# Substitutions in a minibinder against phosphopentomutase

Target, phosphopentomutase: MRYALLLRGINVGGKNKVVMADLKKDLAGLGFENPVSYINSGNLFFDSEEQEERIREILSAYFSRSYDFPLPFVLVSSAMIQKETANLPAWWKDETAFRRDVLFYLPETDRESVQELAGSWANDKEQLHFGQTAFFYSNADQADYLKSNYHKKLLKSSFYKQLTIRNDKTFQKIVELVNEK

Starting binder: SLKKILKKLFPKLTPKQKKGIEDFLKDNPNATKDQVDDFLTQPGDPEFMSVLDKFIALVEEEKKQ

Computed backbone of the complex, before any changes:
């Protein structure tokens, strides 16, 4: 089955350096097949016949021994991404929205607290959909987005560390690459 | 164009912010505006959210031209 591996907070401001070429070689060395990467923010794709929980164990051990900083990650199967995309509300497909973001939950995320806080931030120009692997956010308007609690408070919130964020264009590419073949 | 936007953006940045974007572009030499936007939404540092605000403003300014 094909999997998406999404990293959080790498290659930012000269910190937490992860070289995608090296990571792809290491994934191949771990027995993961056909490794592909997209952008150095850490979007990787591979095939494996291992059980998903076993894949998480192998990756956790690899990141722990290979990097001297915490490297939280999201692992999502092609089957789960297909389920997520099938359940997206009609407003997510509206390309006239100013901003659309996908906020993937890390494995230890308190999803109920995240959903409650994000819901309390939303105004009438914002839409939220709480999926199984991520919540989906849109804002219709630039000025509202820049003033929004979502935008202003995200880095200071209790759930910032519990998420890894991708914009709508990167999410579309993730869907494409995880469903190849 | 991303090149024009970056020319206007870089003078507004700290050395740390500029290096972060330069390193990204070195690793992604054909990066698009959407890929830069996505990189800037990766909040590992509060400084990069302020770069996103400036980048968004310049992208929207260019659309009006």
């Amino acid at each position: 089955m094909r999997y998406a591996l999404l990293l959080r907070g790498i290659n930012v401001g000269g910190k937490n350096k992860v070289v995608m070429a090296d990571l792809k070689k290491d994934l191949a060395g771990l027995g993961f097949e056909n490794p592909v990467s997209y952008i150095n923010s850490g979007n990787l794709f591979f095939d494996s016949e291992e059980q998903e929980e076993r894949i998480r164990e192998i990756l956790s051990a690899y990141f722990s021994r290979s990097y001297d900083f915490p490297l939280p990650f999201v692992l999502v199967s092609s089957a789960m991404i297909q389920k997520e995309t099938a359940n997206l509300p009609a407003w997510w497909k509206d390309e006239t929205a100013f901003r659309r973001d996908v906020l993937f939950y890390l494995p230890e995320t308190d999803r109920e607290s995240v959903q409650e806080l994000a819901g309390s931030w939303a105004n009438d120009k914002e839409q939220l959909h709480f999926g199984q692997t991520a919540f989906f956010y849109s804002n219709a308007d630039q000025a509202d987005y820049l003033k929004s609690n979502y935008h202003k408070k995200l880095l200071k919130s209790s759930f910032y560390k519990q998420l890894t964020i991708r914009n709508d264009k990167t999410f579309q590419k993730i869907v494409e690459l995880v469903n190849e073949k | 164009s991303l090149k024009k936007i970056l020319k206007k953006l870089f003078p507004k940045l700290t050395p740390k912010q500029k290096k972060g974007i330069e390193d990204f572009l070195k690793d992604n030499p054909n990066a698009t505006k959407d890929q830069v936007d996505d990189f800037l939404t990766q909040p590992g540092d509060p400084e990069f959210m302020s770069v996103l605000d400036k980048f968004i403003a310049l992208v929207e300014e260019e659309k009006k031209q």

All structures and effects on binding described here are computed, not measured.

## Round 1: D38Y/Q42N

Binder D38 rests against target R166 and hydrogen-bonds to T170 and the N167 backbone, while binder Q42 bonds to R166 and the I165 backbone. The pair is computed to be strongly unfavorable against the starting design, which remains the reference. The tyrosine bonds to target S41, N43 and R166, and the asparagine to T164 and I165. Losing the aspartate's bonds may outweigh these gains, although neither substitution is isolated.

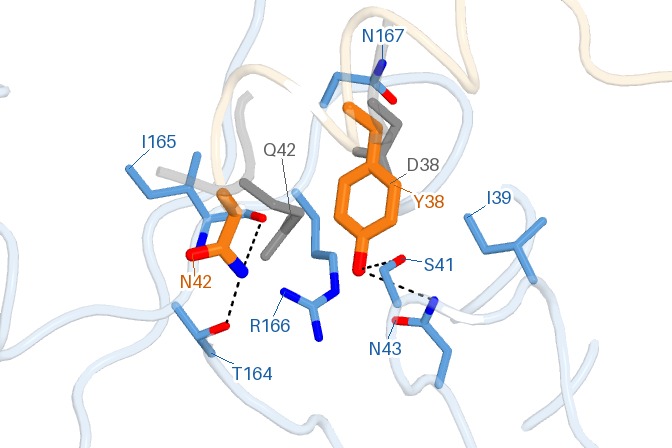
D38Y/Q42N near target S41, T164, R166 and N167, with old side chains gray, new ones orange and target residues blue. Each close-up shows one of several predicted models, with close polar atoms joined by dashes; the text counts only contacts that most of the models share.

## Round 2: F24H/Q35N

Binder F24 lies against target I39 and N40, and binder Q35 hydrogen-bonds to target Y38. The computed effect is neutral, so the reference stands. Histidine trades packing for a bond to N40, and asparagine retains the Y38 bond, which may explain the tolerance.

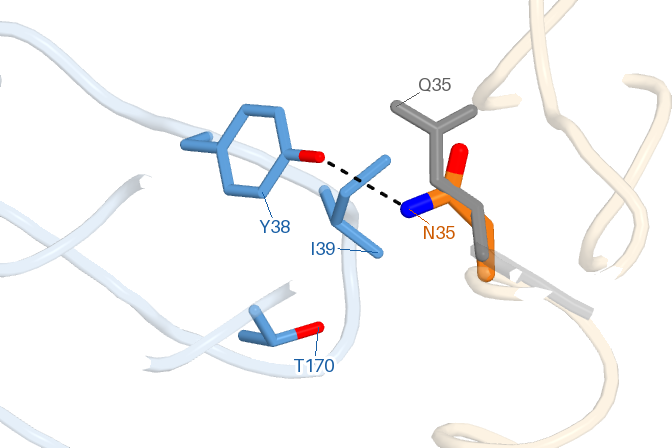
Q35N beside target Y38, I39 and T170.

## Round 3: D45W/L52W

Binder D45 only grazes target L155 and Y160, as binder L52 does R99, Y145 and H151. Installing two tryptophans is computed to be unfavorable. W45 reaches target V12 and G13, and W52 presses against the leucine's former neighbors. However, binder P46 and F48 lose their respective contacts with target L155 and V12, suggesting that the bulk displaces existing packing.

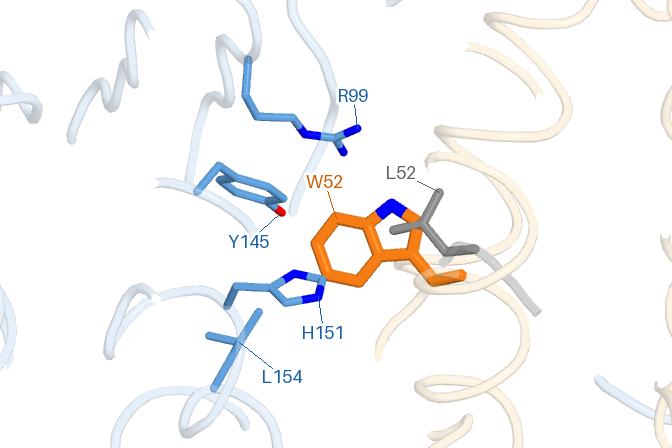
L52W among target R99, Y145 and H151.

## Round 4: F24Y/L52M

Binder F24 contacts target I39 and N40, whereas binder L52 sits loosely near R99, Y145 and H151. This combination is computed to be unfavorable. Tyrosine keeps only the N40 contact, methionine adds nothing, and binder P46 leaves target L155. Round 2 tolerates similar losses, so the contacts do not fully explain the result.

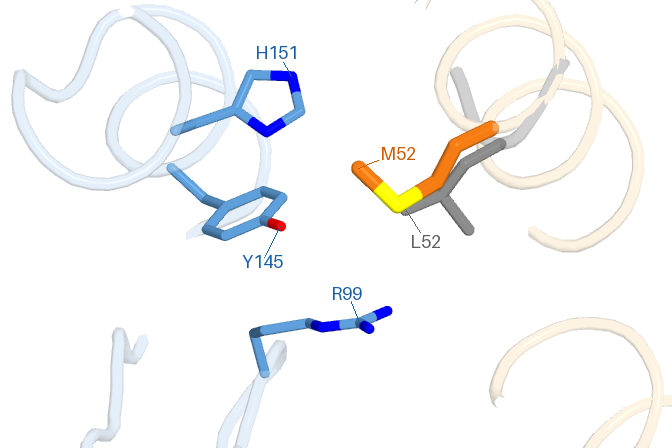
L52M near target R99, Y145 and H151.

## Round 5: Q35L/T41V

Binder Q35 bonds to target Y38, and binder T41 lightly touches R99 and I165. Together, the substitutions are computed to be unfavorable. Valine packs against I165, while leucine preserves packing on Y38 and I39 but cannot form the hydrogen bond. That missing bond is a plausible cause.

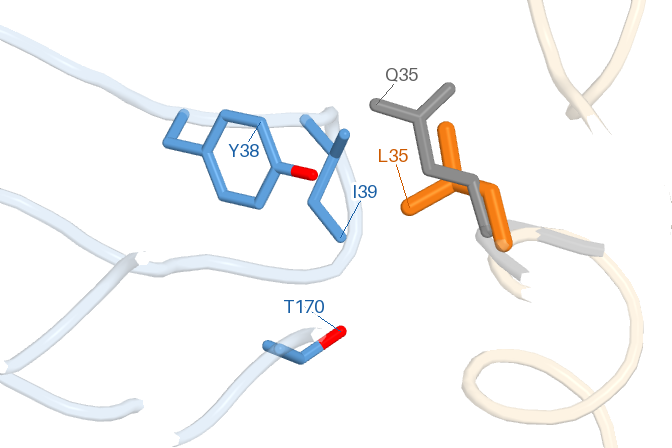
Q35L beside target Y38, I39 and T170.

## Round 6: D38K/P43W

Binder D38 bonds to target N167 and T170, and binder P43 lies against Y160 and I165. The computed outcome is strongly unfavorable. No reliable binding arrangement emerges, so new contacts cannot be assigned. Repulsion between lysine and target R166, or crowding by tryptophan, could be responsible.

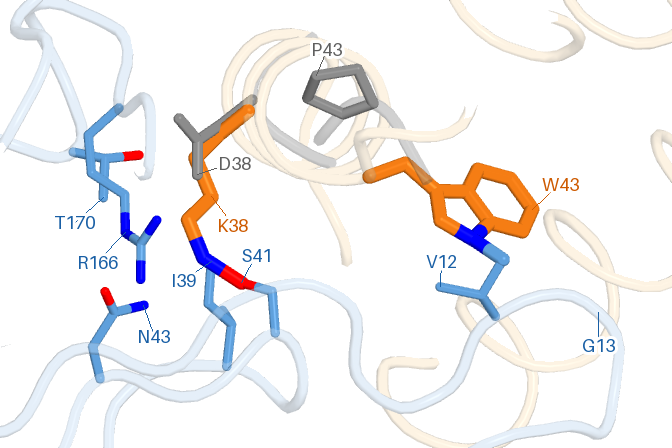
D38K/P43W with target V12, G13, R166 and T170.

## Round 7: D37S/Q42E

Binder D37 forms a salt bridge with target R99 and a hydrogen bond with N167, while binder Q42 bonds to R166. Replacing both is computed to be unfavorable. Glutamate gains a salt bridge with R166 and a bond to T164, but serine scarcely reaches N167. The new charge pair probably cannot offset the aspartate's lost interactions.

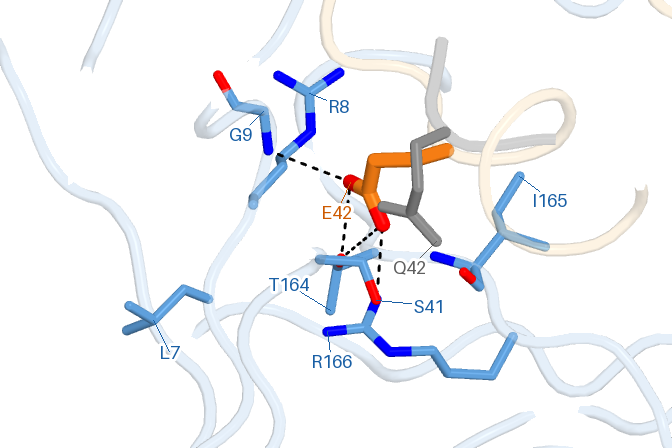
Q42E near target S41, T164 and R166.

## Round 8: D38N/K54I

Binder D38 sits against target R166, N167 and T170, whereas binder K54 has no stable partner on the target. The pair is computed to be favorable and enters the reference. Asparagine retains the bonds to T170 and the N167 backbone, so these need no negative charge. Isoleucine makes no lasting contact. A neutral amide may be easier to bury, but the contributions are not separated.

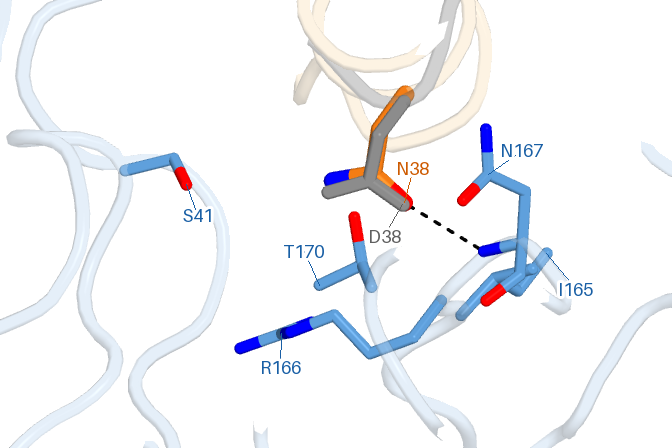
D38N against target R166, N167 and T170.

## Round 9: Q42R

In the new reference, binder Q42 hydrogen-bonds to target R166 and the S41 backbone. Arginine here is computed to be unfavorable. It bonds instead to the backbone of target I10, perhaps because a long, positive side chain fits poorly beside R166.

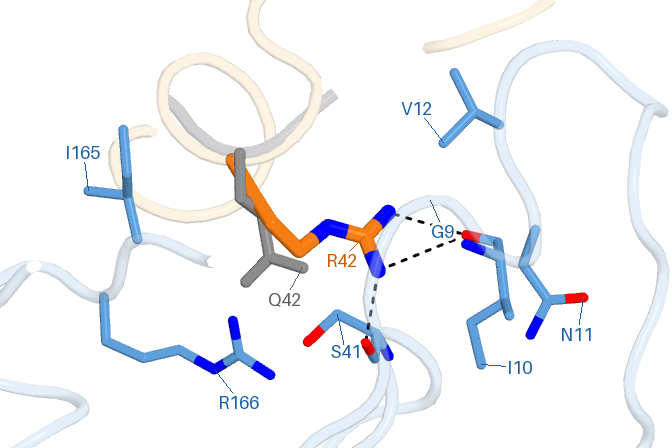
Q42R near target I10, S41 and R166.

## Round 10: T41V/I56D

Binder T41 now bonds to target R99 and touches I165, while binder I56 packs against F98, Q142 and Y145. The change is computed to be favorable, and both substitutions are carried forward. Valine keeps the I165 contact, and aspartate stays against F98 while forming a salt bridge with R99. This bridge plausibly drives the gain, although I56D is never tested alone.

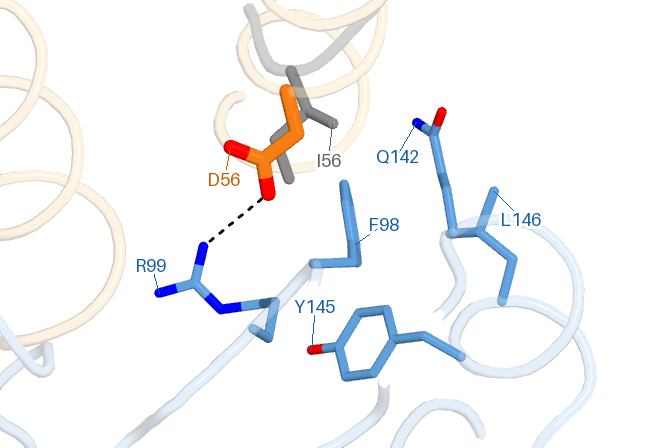
I56D beside target F98, R99, Q142 and Y145.

## Round 11: N38L/G44S

Binder N38 bonds to target N167 and T170, and binder G44, in a loop, skims R8 and Y160. These substitutions are computed to be strongly unfavorable, leaving the binder's placement uncertain. Leucine cannot reproduce the amide's hydrogen bonds, and serine may restrict the loop; either could matter.

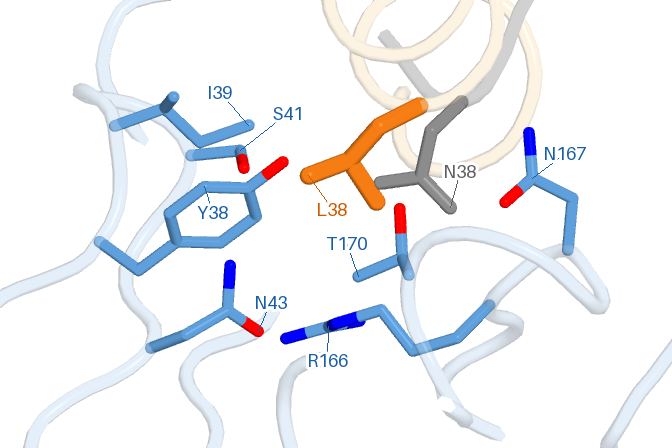
N38L with target R166, N167 and T170.

## Round 12: D27R/D53Q

Binder D27 makes a salt bridge with target K17 and bonds to N40, while binder D53 bonds to H151. The result is computed to be unfavorable. Glutamine preserves the H151 bond, and arginine engages target N11 and N40 but forfeits the bridge. Charge reversal near K17 is the likelier cost.

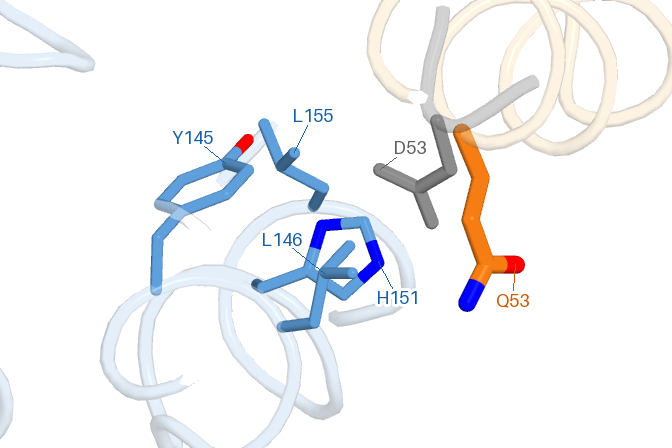
D53Q near target Y145, H151 and L155.

## Round 13: Q42S

Binder Q42 currently bonds to the backbones of target L7 and S41 and leans on R166. Shortening it is computed to be neutral, and the reference keeps glutamine. Serine makes only glancing contact with I165 and R166, which suggests that the glutamine's bonds bring little net benefit.

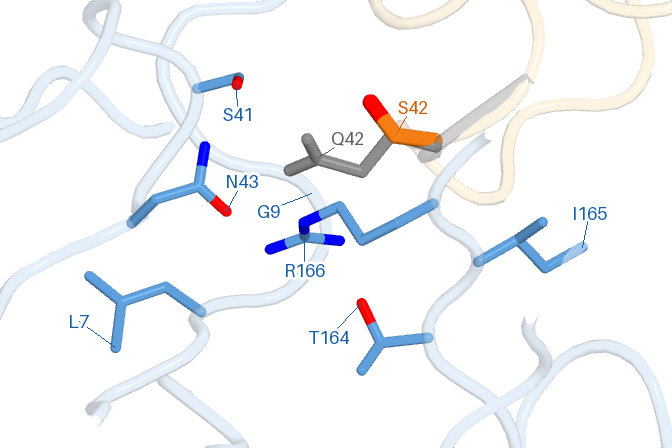
Q42S near target L7, S41, I165 and R166.

## Round 14: P43S

Binder P43, ending helix 3, touches target V12 and bonds through its backbone to R8. Serine is computed to be favorable and joins the reference. It keeps the V12 contact but not the R8 bond. Nearby, binder F39 meets target V12, binder Q42 bonds to R166, and the binder's D45 backbone bonds to Y160. Removing the rigid proline may let this segment settle against the target.

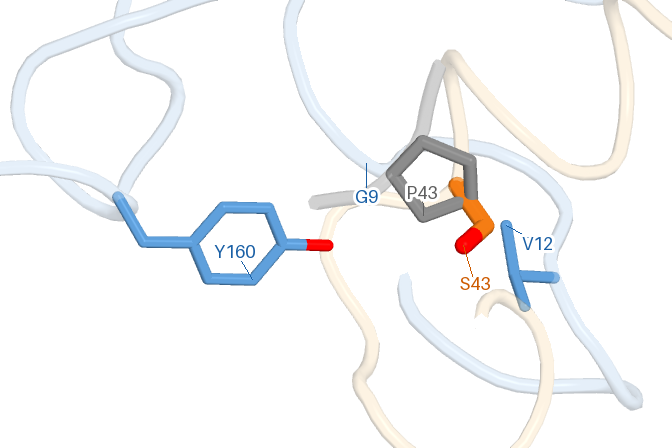
P43S beside target G9, V12 and Y160.

## Round 15: M49R

Binder M49 rests on target L155. The substitution is computed to be neutral and is not retained. Arginine also contacts L155, probably through its aliphatic stem. Binder Q42 gains a bond to target N43 while binder D45 loses its bond to Y160, and these shifts may cancel.

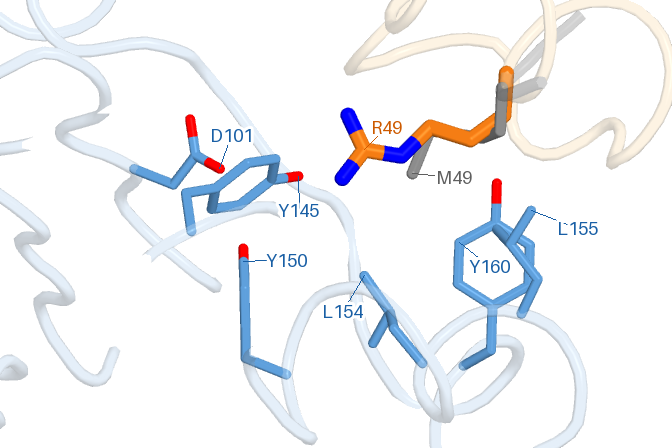
M49R near target L154, L155 and Y160.

## The design carrying D38N/T41V/P43S/K54I/I56D

The best design is the reference from round 14, computed to be strongly favorable relative to the start, with a confidently predicted interface.

Final binder: SLKKILKKLFPKLTPKQKKGIEDFLKDNPNATKDQVDNFLVQSGDPEFMSVLDIFDALVEEEKKQ

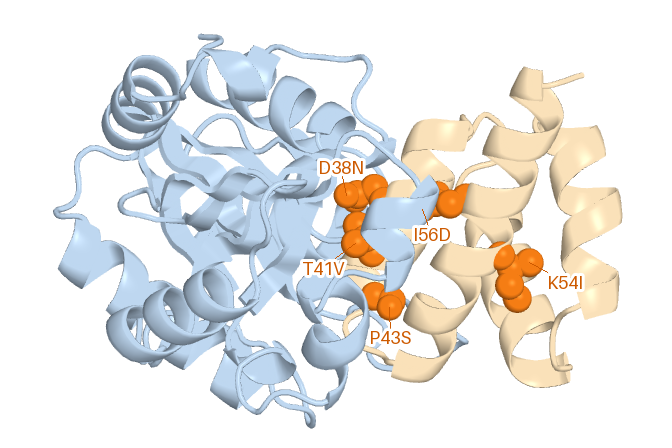
The final complex, with the target pale blue, the binder pale orange and side chains that differ from the start as orange spheres.

## What the target wants from a binder

The predictions favor an interface centered on binder helix 3. Position 38 suits a compact side chain, such as asparagine, that hydrogen-bonds to target N167 and T170. Around it, favored designs have an amide at 35 for target Y38, an acid at 37 for R99, valine at 41 against I165, and serine rather than proline at 43. On the flanking helices, binder aspartates at 56 and 27 engage target R99 and N40, respectively. Binder position 42 accepts glutamine or serine, and 49 accepts methionine or arginine.

The predictions argue against arginine at binder position 42. With less certainty, because the evidence comes from paired substitutions, they also disfavor tyrosine, lysine or leucine at 38, leucine at 35, tryptophans at 45 and 52, and removing the acid at 27 or 37.